The starting design is a 113-residue nanobody modelled against a largely helical LTXXQ motif family protein from Noviherbaspirillum humi. All structures and changes in binding described here come from computation, not from measurement.

Target sequence: MHPVFRALHVSDMQREQIQNIGRNQAARLNDLYRTLASAKTALAALTRNGQFHDTQAKPHTDRLGAAMAEIALVRARSESEVIALLTPQQRQRLDQLRRQGTLDPATSIE

Starting nanobody, numbered sequentially rather than by an antibody scheme: DVQLQASGGGSVQAGGSLRLSCVASQNILFFFSMGWYRQVPGSQRERVALINDFNTAYAGSVEGRFTISRDNAKNSIYLQMNNLKPEDSAVYYCRAYFLLYYWGQGTQVTVSS

Structure prediction before any mutation:
Amino acid sequence: MHPVFRALHVSDMQREQIQNIGRNQAARLNDLYRTLASAKTALAALTRNGQFHDTQAKPHTDRLGAAMAEIALVRARSESEVIALLTPQQRQRLDQLRRQGTLDPATSIE
Amino acid sequence: DVQLQASGGGSVQAGGSLRLSCVASQNILFFFSMGWYRQVPGSQRERVALINDFNTAYAGSVEGRFTISRDNAKNSIYLQMNNLKPEDSAVYYCRAYFLLYYWGQGTQVTVSS
């Protein structure tokens, strides 16, 4: 944010809009993280007692999977909304900067 | 502007522990991922630990000794460093990712034998 928005010369209006996108998604992400943590805790409890059965786990794996899918959706939507606020020149500059340091944090080691 | 403020470095004897903190000036849920990197003079920065929505990952040299965590309410990530070795001496950097990478200023960790 600090370096990328300075490097792209985002306007004060664009900065405010991006901050609004971040705030609007924050409550949803917090709810999803609570669901994710709750499901993981429930699964760990089933494993710990040595009486694990798939039928007891299924409701928790369903909520875990649904929460993970929604987090991915919220992330994709937020990124798309931010990119949509950029001018063509800003998008070209972003592409340029990404090519210079293209690393996917989930799959890459710097 | 986003600021990443790392703290908690210092000097410690081998076998000791330190806890690094990185506080973001913006809601950390904005970032796709955050992590800790370290650098010794004359070398490139190396990834120490990464945290994203679903996973944590660690460099092999710190596995089992270091733990990354996130506190969304405090807009912070942490690195709990246990059983420190002289090889862990470095400047430690917090990094966040959204569209591009954001670096914090470093905090020095010095482990004496």

The nanobody's CDR1 and CDR2 loops gather around the target's Tyr33, Ile71 and Arg75. CDR3 lies against the target's Val4, Val82, Leu94 and Arg98, and the framework meets the target's N-terminus. Every substitution below is in the nanobody.

The first design has methionine in place of Leu29, leucine in place of Phe31, tryptophan in place of Phe54 and tyrosine in place of Phe98. The original residues contact the target's Tyr33, Arg75, Met68 and Val82, respectively. The result is a much poorer predicted binder. It has no reliable pose, so the cause cannot be traced.

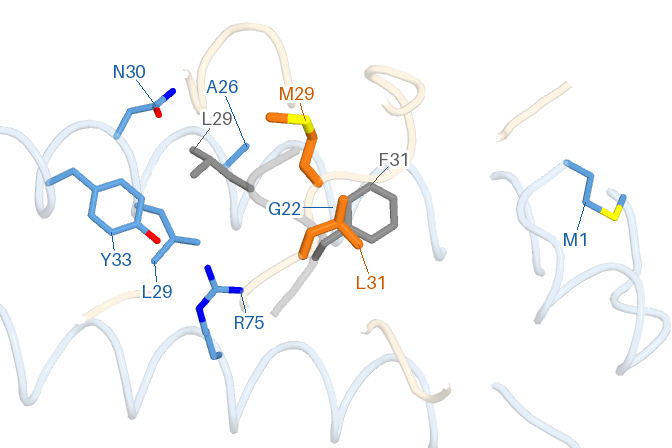
Methionine at 29 and leucine at 31 near the target's Ala26, Tyr33 and Arg75, with old side chains gray, new ones orange and target residues blue. Dashes in these pictures mark polar contacts in a single prediction; the text follows the consensus of the predictions, so the two can differ.

The next puts phenylalanine in place of Asn27, Leu29 and Leu99, and threonine in place of Asp53. Asp53 hydrogen-bonds to the target's Tyr33 and forms a salt bridge with Arg75; both leucines pack against the target, while Asn27 only grazes it. This too is a far poorer predicted binder, and its placement is uncertain. Crowding and the missing carboxylate are both possible causes.

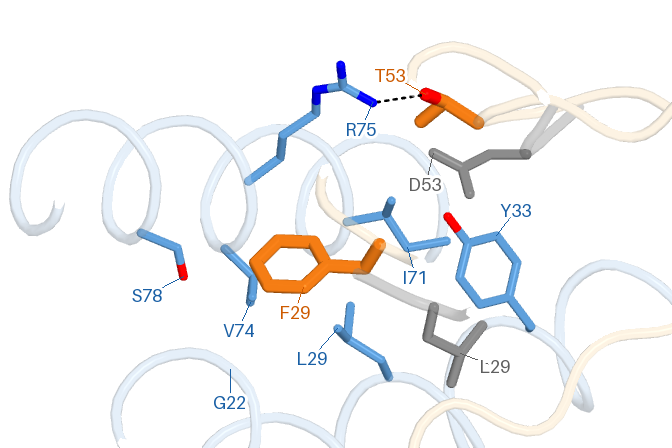
Phenylalanine at 29 and threonine at 53, with the target's Tyr33, Ile71 and Arg75.

Lysine in place of Phe32 replaces a CDR1 ring that merely brushes the target's Arg75. It gives a better predicted binder, which becomes the working design. The lysine forms a salt bridge with the target's Glu79, and this pairing of opposite charges probably explains the gain.

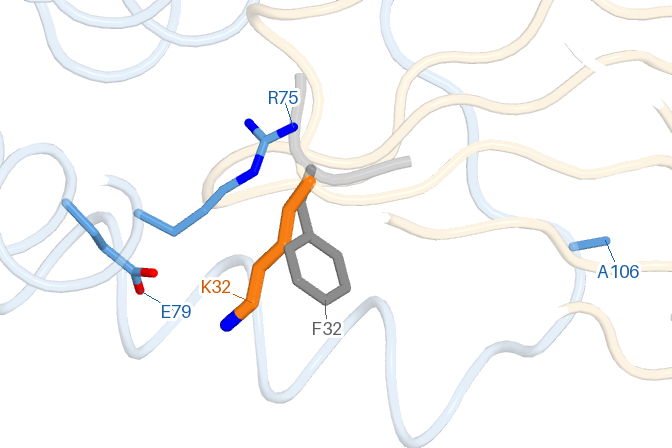
Lysine at 32, with the target's Arg75 and Glu79.

Isoleucine in place of Leu29 and glutamate in place of Asp53 alter the residues that meet the target's Tyr33 and Arg75. The design is a much poorer predicted binder. Isoleucine still packs and glutamate still pairs with Arg75, but the hydrogen bond from position 53 to Tyr33 disappears, as does Lys32's salt bridge. The longer acid or the branched isoleucine may upset the local geometry.

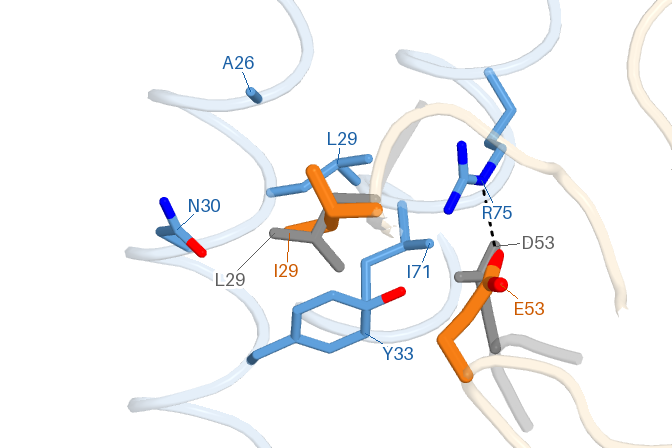
Isoleucine at 29 and glutamate at 53, with the target's Ala26, Tyr33 and Arg75.

Histidine in place of Phe54 comes with glutamine in place of Tyr97. Phe54 rests on the target's Met68 and Ile71, whereas Tyr97 scarcely reaches Arg98. A poorer predicted binder results. Glutamine makes no lasting contact, and histidine keeps Met68 but loses Ile71, suggesting that a smaller, polar ring covers this nonpolar patch less well.

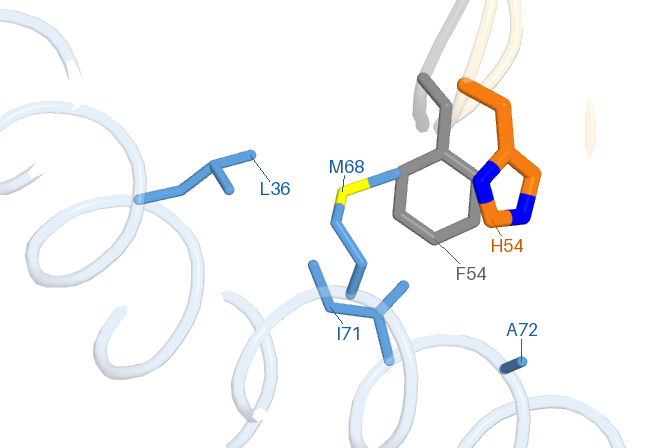
Histidine at 54, with the target's Leu36, Met68 and Ile71.

Another design has aspartate in place of Leu29, which packs on the target's Ala26, Leu29 and Tyr33, and phenylalanine in place of Tyr101, which skims Ile109. It is a poorer predicted binder. Phenylalanine stays peripheral, while aspartate keeps the backbone hydrogen bonds but packs only on Ala26. Lost hydrophobic contact is the likely cost.

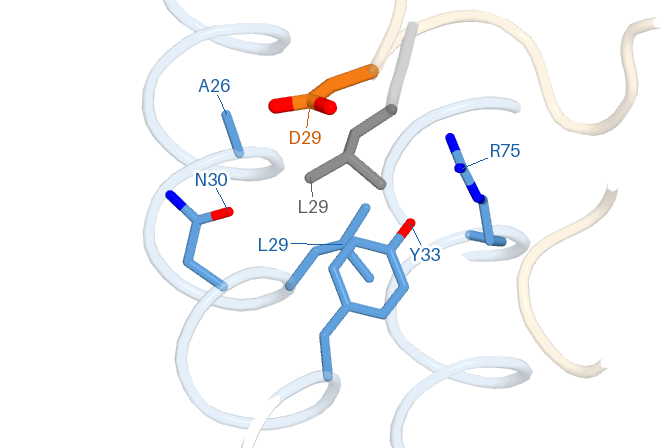
Aspartate at 29, with the target's Ala26, Leu29 and Tyr33.

Leucine in place of Phe98 and glutamate in place of Tyr101 remove two CDR3 rings, the first lying on the target's Glu79 and Val82, the second hardly engaged. The pair makes a poorer predicted binder. The pose shifts, and glutamate meets the target's Leu103. Leucine only grazes Val4, perhaps being too small to stand in for the ring.

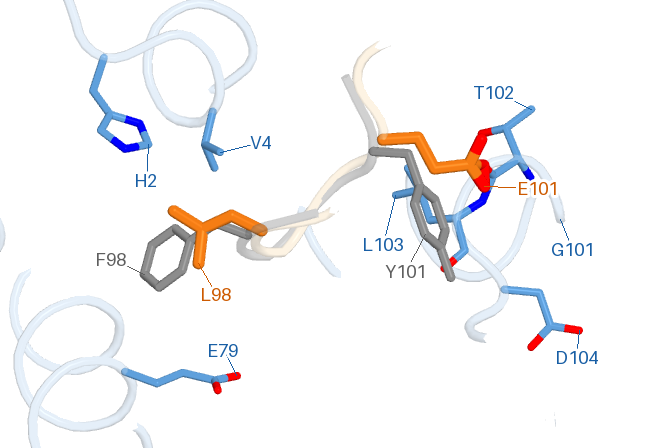
Leucine at 98 and glutamate at 101, with the target's Val4, Glu79 and Leu103.

Glutamine in place of Lys32 changes the partner of the target's Glu79, while aspartate in place of Asn52 changes a residue with no stable contact. The design is a comparable predicted binder and is not adopted. Asp52 stays unengaged, and glutamine hydrogen-bonds to Glu79, so a neutral donor may serve here about as well as a positive charge.

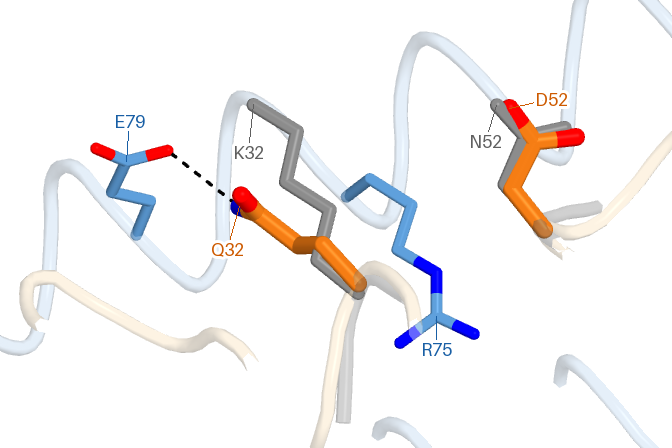
Glutamine at 32 and aspartate at 52, with the target's Arg75 and Glu79.

Asparagine in place of Leu99 alters a CDR3 residue that packs on the target's Glu79 and Ile83 and hydrogen-bonds through its backbone to Arg98. This substitution alone yields a poorer predicted binder. The nanobody moves, and asparagine lies on Glu79 and Val82 without the Arg98 bond. A polar amide probably suits this partly nonpolar site less well.

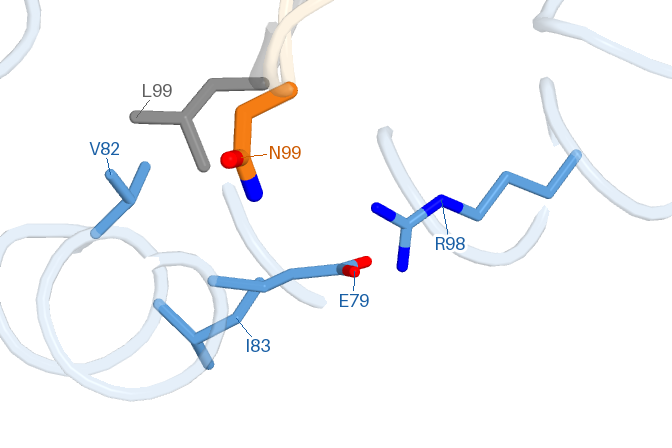
Asparagine at 99, with the old binder laid onto the new pose, beside the target's Glu79, Val82, Ile83 and Arg98.

Isoleucine in place of Leu29, proline in place of Phe31, methionine in place of Phe54 and aspartate in place of Tyr102 arrive together. The old residues contact the target's Tyr33, Arg75, Ile71 and N-terminus, respectively. The combination is a far poorer predicted binder with no dependable pose. Proline may distort CDR1, but no single substitution can be blamed.

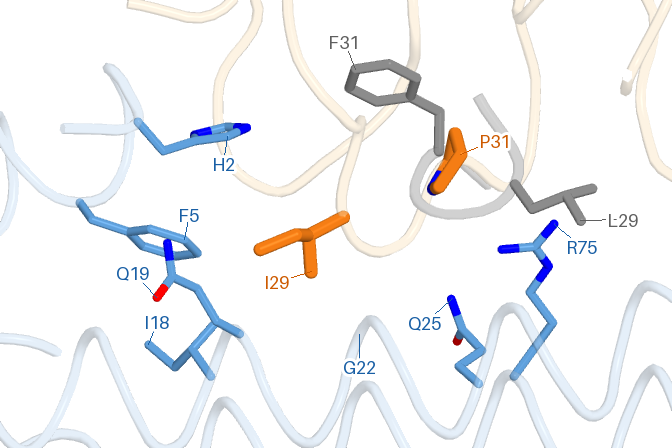
Isoleucine at 29 and proline at 31, laid onto the earlier pose, with the target's Gly22, Gln25 and Arg75.

The following design has tyrosine in place of Leu29, arginine in place of Phe31, phenylalanine in place of Asp53 and valine in place of Leu100. The first three old residues all bond to the target's Arg75, and Leu100 sits among Val4, Leu94 and Leu97. It is neither a better nor a poorer predicted binder, and the working design stands. In a shifted pose, tyrosine and arginine make little contact and valine packs less widely. Phe53 lies on the target's Tyr33, Ile71 and Arg75, and the nanobody's Arg45 pairs with the target's Asp104, which may offset the losses.

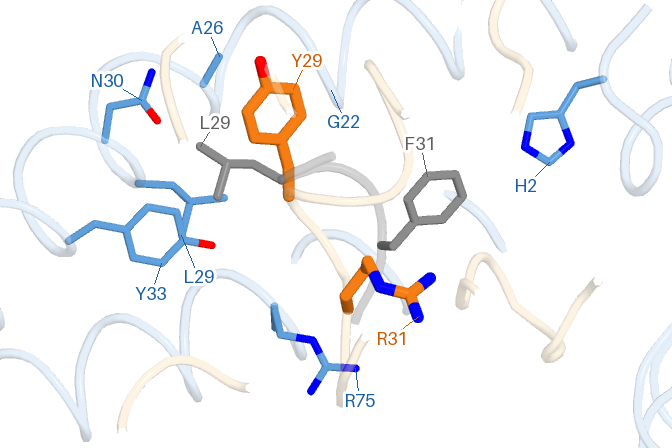
Tyrosine at 29 and arginine at 31, with the target's Gly22, Tyr33 and Arg75.

Next come leucine in place of Phe30, tyrosine in place of Ser33, aspartate in place of Ala57 and tryptophan in place of Phe98. Phe30 touches the target's His2 and Gly22, Phe98 touches Glu79 and Val82, and the others have no steady partner. This better predicted binder becomes the working design. The pose shifts: Trp98 lies on the target's His2, Ile18 and Gly22, Leu30 makes a backbone hydrogen bond to Gln25, and Tyr97 bonds to Arg98. Positions 33 and 57 remain unengaged, and Lys32 loses its salt bridge. Repacking around Gly22 may account for the gain, though no substitution is tested alone.

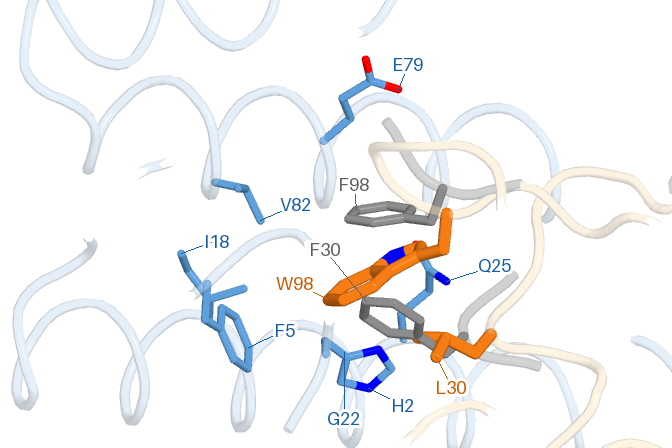
Leucine at 30 and tryptophan at 98, with the target's His2, Ile18, Gly22 and Gln25.

Valine in place of Phe31, aspartate in place of Lys32, isoleucine in place of Asp53 and aspartate in place of Leu100 change three neighbors of the target's Arg75 and a residue nestled against Val4, Leu94 and Leu97. The outcome is a much poorer predicted binder whose pose is unresolved. Putting acids beside Glu79 and among nonpolar side chains could well be costly.

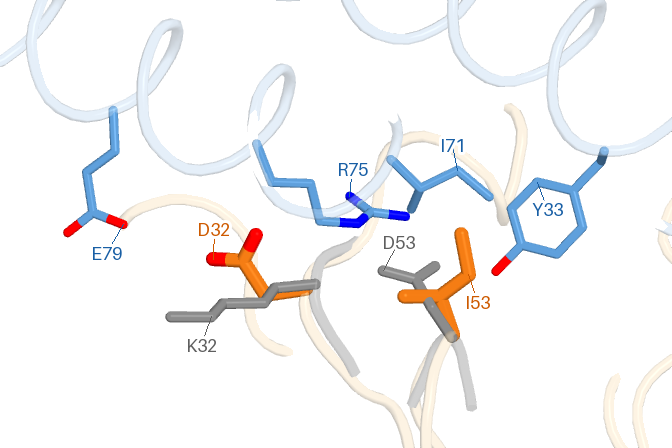
Aspartate at 32 and isoleucine at 53, laid onto the earlier pose, with the target's Tyr33, Arg75 and Glu79.

A further design has leucine in place of Asp53, asparagine in place of Tyr97, arginine in place of Trp98 and valine in place of Leu99. These positions hold the target's Arg75, Arg98, Ile18 and Val82, respectively. It is a far poorer predicted binder and finds no convincing pose, possibly because CDR2 and much of CDR3 are disturbed at once.

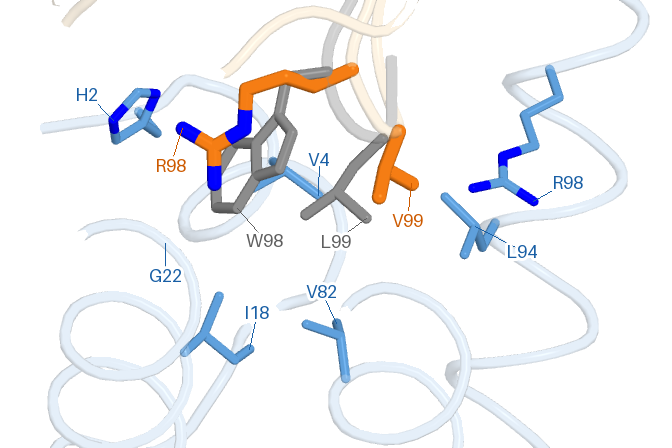
Arginine at 98 and valine at 99, laid onto the earlier pose, with the target's Val4, Ile18 and Val82.

Histidine in place of Tyr101 swaps a ring that rests on the target's Gly101. An essentially equal predicted binder results, and the substitution is not kept. Histidine only brushes Gly101 and Thr102, so this side chain probably contributes little.

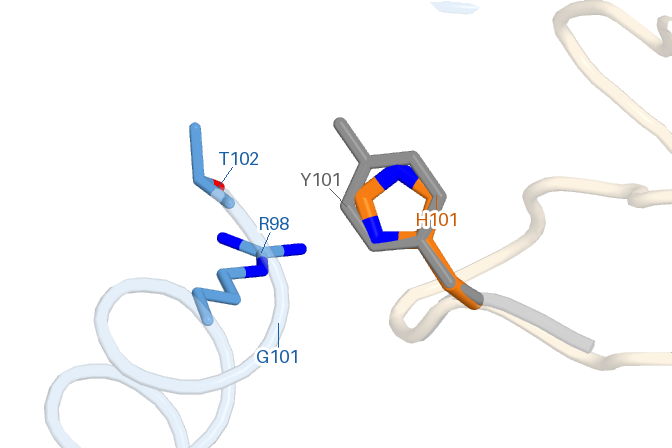
Histidine at 101, with the target's Arg98, Gly101 and Thr102.

Asparagine in place of Leu29 is paired with glutamate in place of Lys32. The leucine packs on the target's Leu29, Asn30 and Tyr33, and the lysine now barely reaches Arg75. Together they give a poorer predicted binder. Asparagine still packs and adds a hydrogen bond to Asn30, while glutamate lies against Arg75 but close to Glu79. Repulsion between the acids, or burial of the amide, may be responsible.

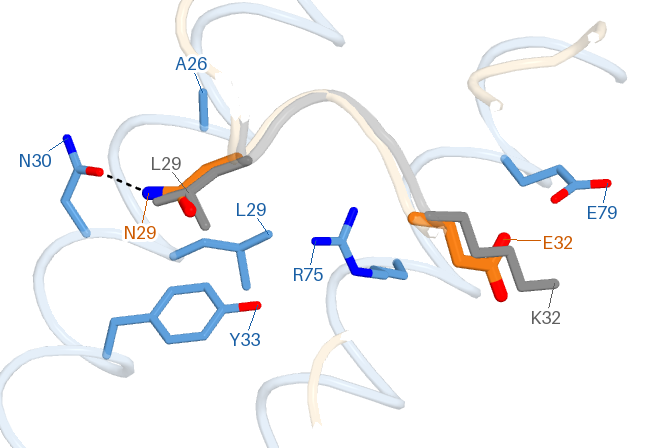
Asparagine at 29 and glutamate at 32, with the target's Asn30, Tyr33, Arg75 and Glu79.

Glutamine in place of Phe31, whose backbone bonds to the target's Arg75, accompanies tyrosine in place of Trp98, which covers His2, Ile18 and Gly22. This is a better predicted binder, and both substitutions are carried forward. Glutamine makes only slight contact with Arg75, while tyrosine packs on the target's His2 and Phe5. The nanobody's Gln3 and Gln26 also settle against His2. A closer fit to the target's N-terminus may outweigh the hydrogen bonds lost, though the substitutions cannot be credited separately.

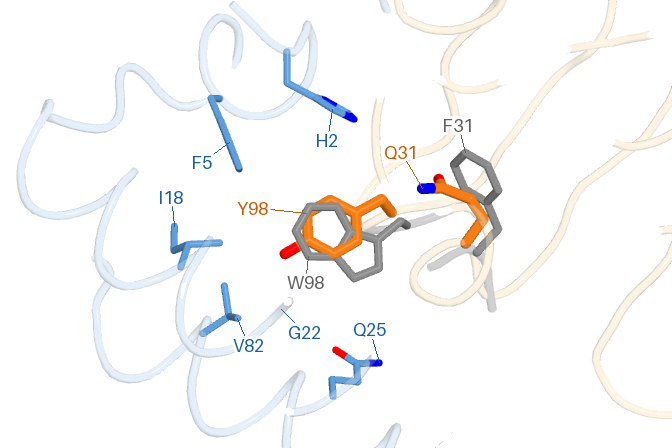
Glutamine at 31 and tyrosine at 98, with the target's His2, Phe5, Ile18 and Gly22.

That design is the best overall, a far better predicted binder than the start, with a confidently modelled interface. It carries Leu30, Gln31, Lys32, Tyr33, Asp57 and Tyr98.

Final sequence: DVQLQASGGGSVQAGGSLRLSCVASQNILLQKYMGWYRQVPGSQRERVALINDFNTDYAGSVEGRFTISRDNAKNSIYLQMNNLKPEDSAVYYCRAYYLLYYWGQGTQVTVSS

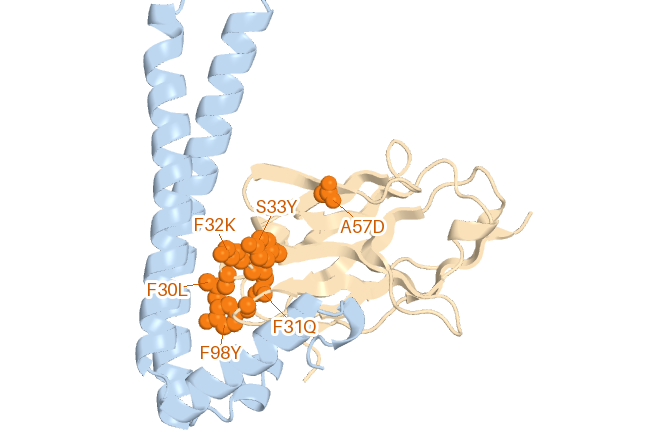
The final complex, with the target pale blue, the nanobody pale orange and side chains that differ from the start as orange spheres.

Against this target, the predictions favor nonpolar packing supported by well-placed polar bonds. In CDR1 and CDR2, they favor leucine at 29 against the target's Tyr33, phenylalanine at 54 over Met68 and Ile71, and aspartate at 53 bonded to Tyr33 and Arg75, although one repositioned design tolerates phenylalanine there. In CDR3, they favor an aromatic ring at 98, best as tyrosine beside the target's His2 and Phe5 in a design with leucine at 30 and glutamine at 31. Leucines at 99 and 100 cover the target's Val4, Val82, Leu94 and Leu97, and Tyr102 holds its N-terminus. Position 32 suits lysine or glutamine, even though the salt bridge does not persist, and position 101 accepts histidine. The predictions argue against acids at 32 and polar side chains at 29, 54, 99 or 100, though most of that evidence comes from combined substitutions.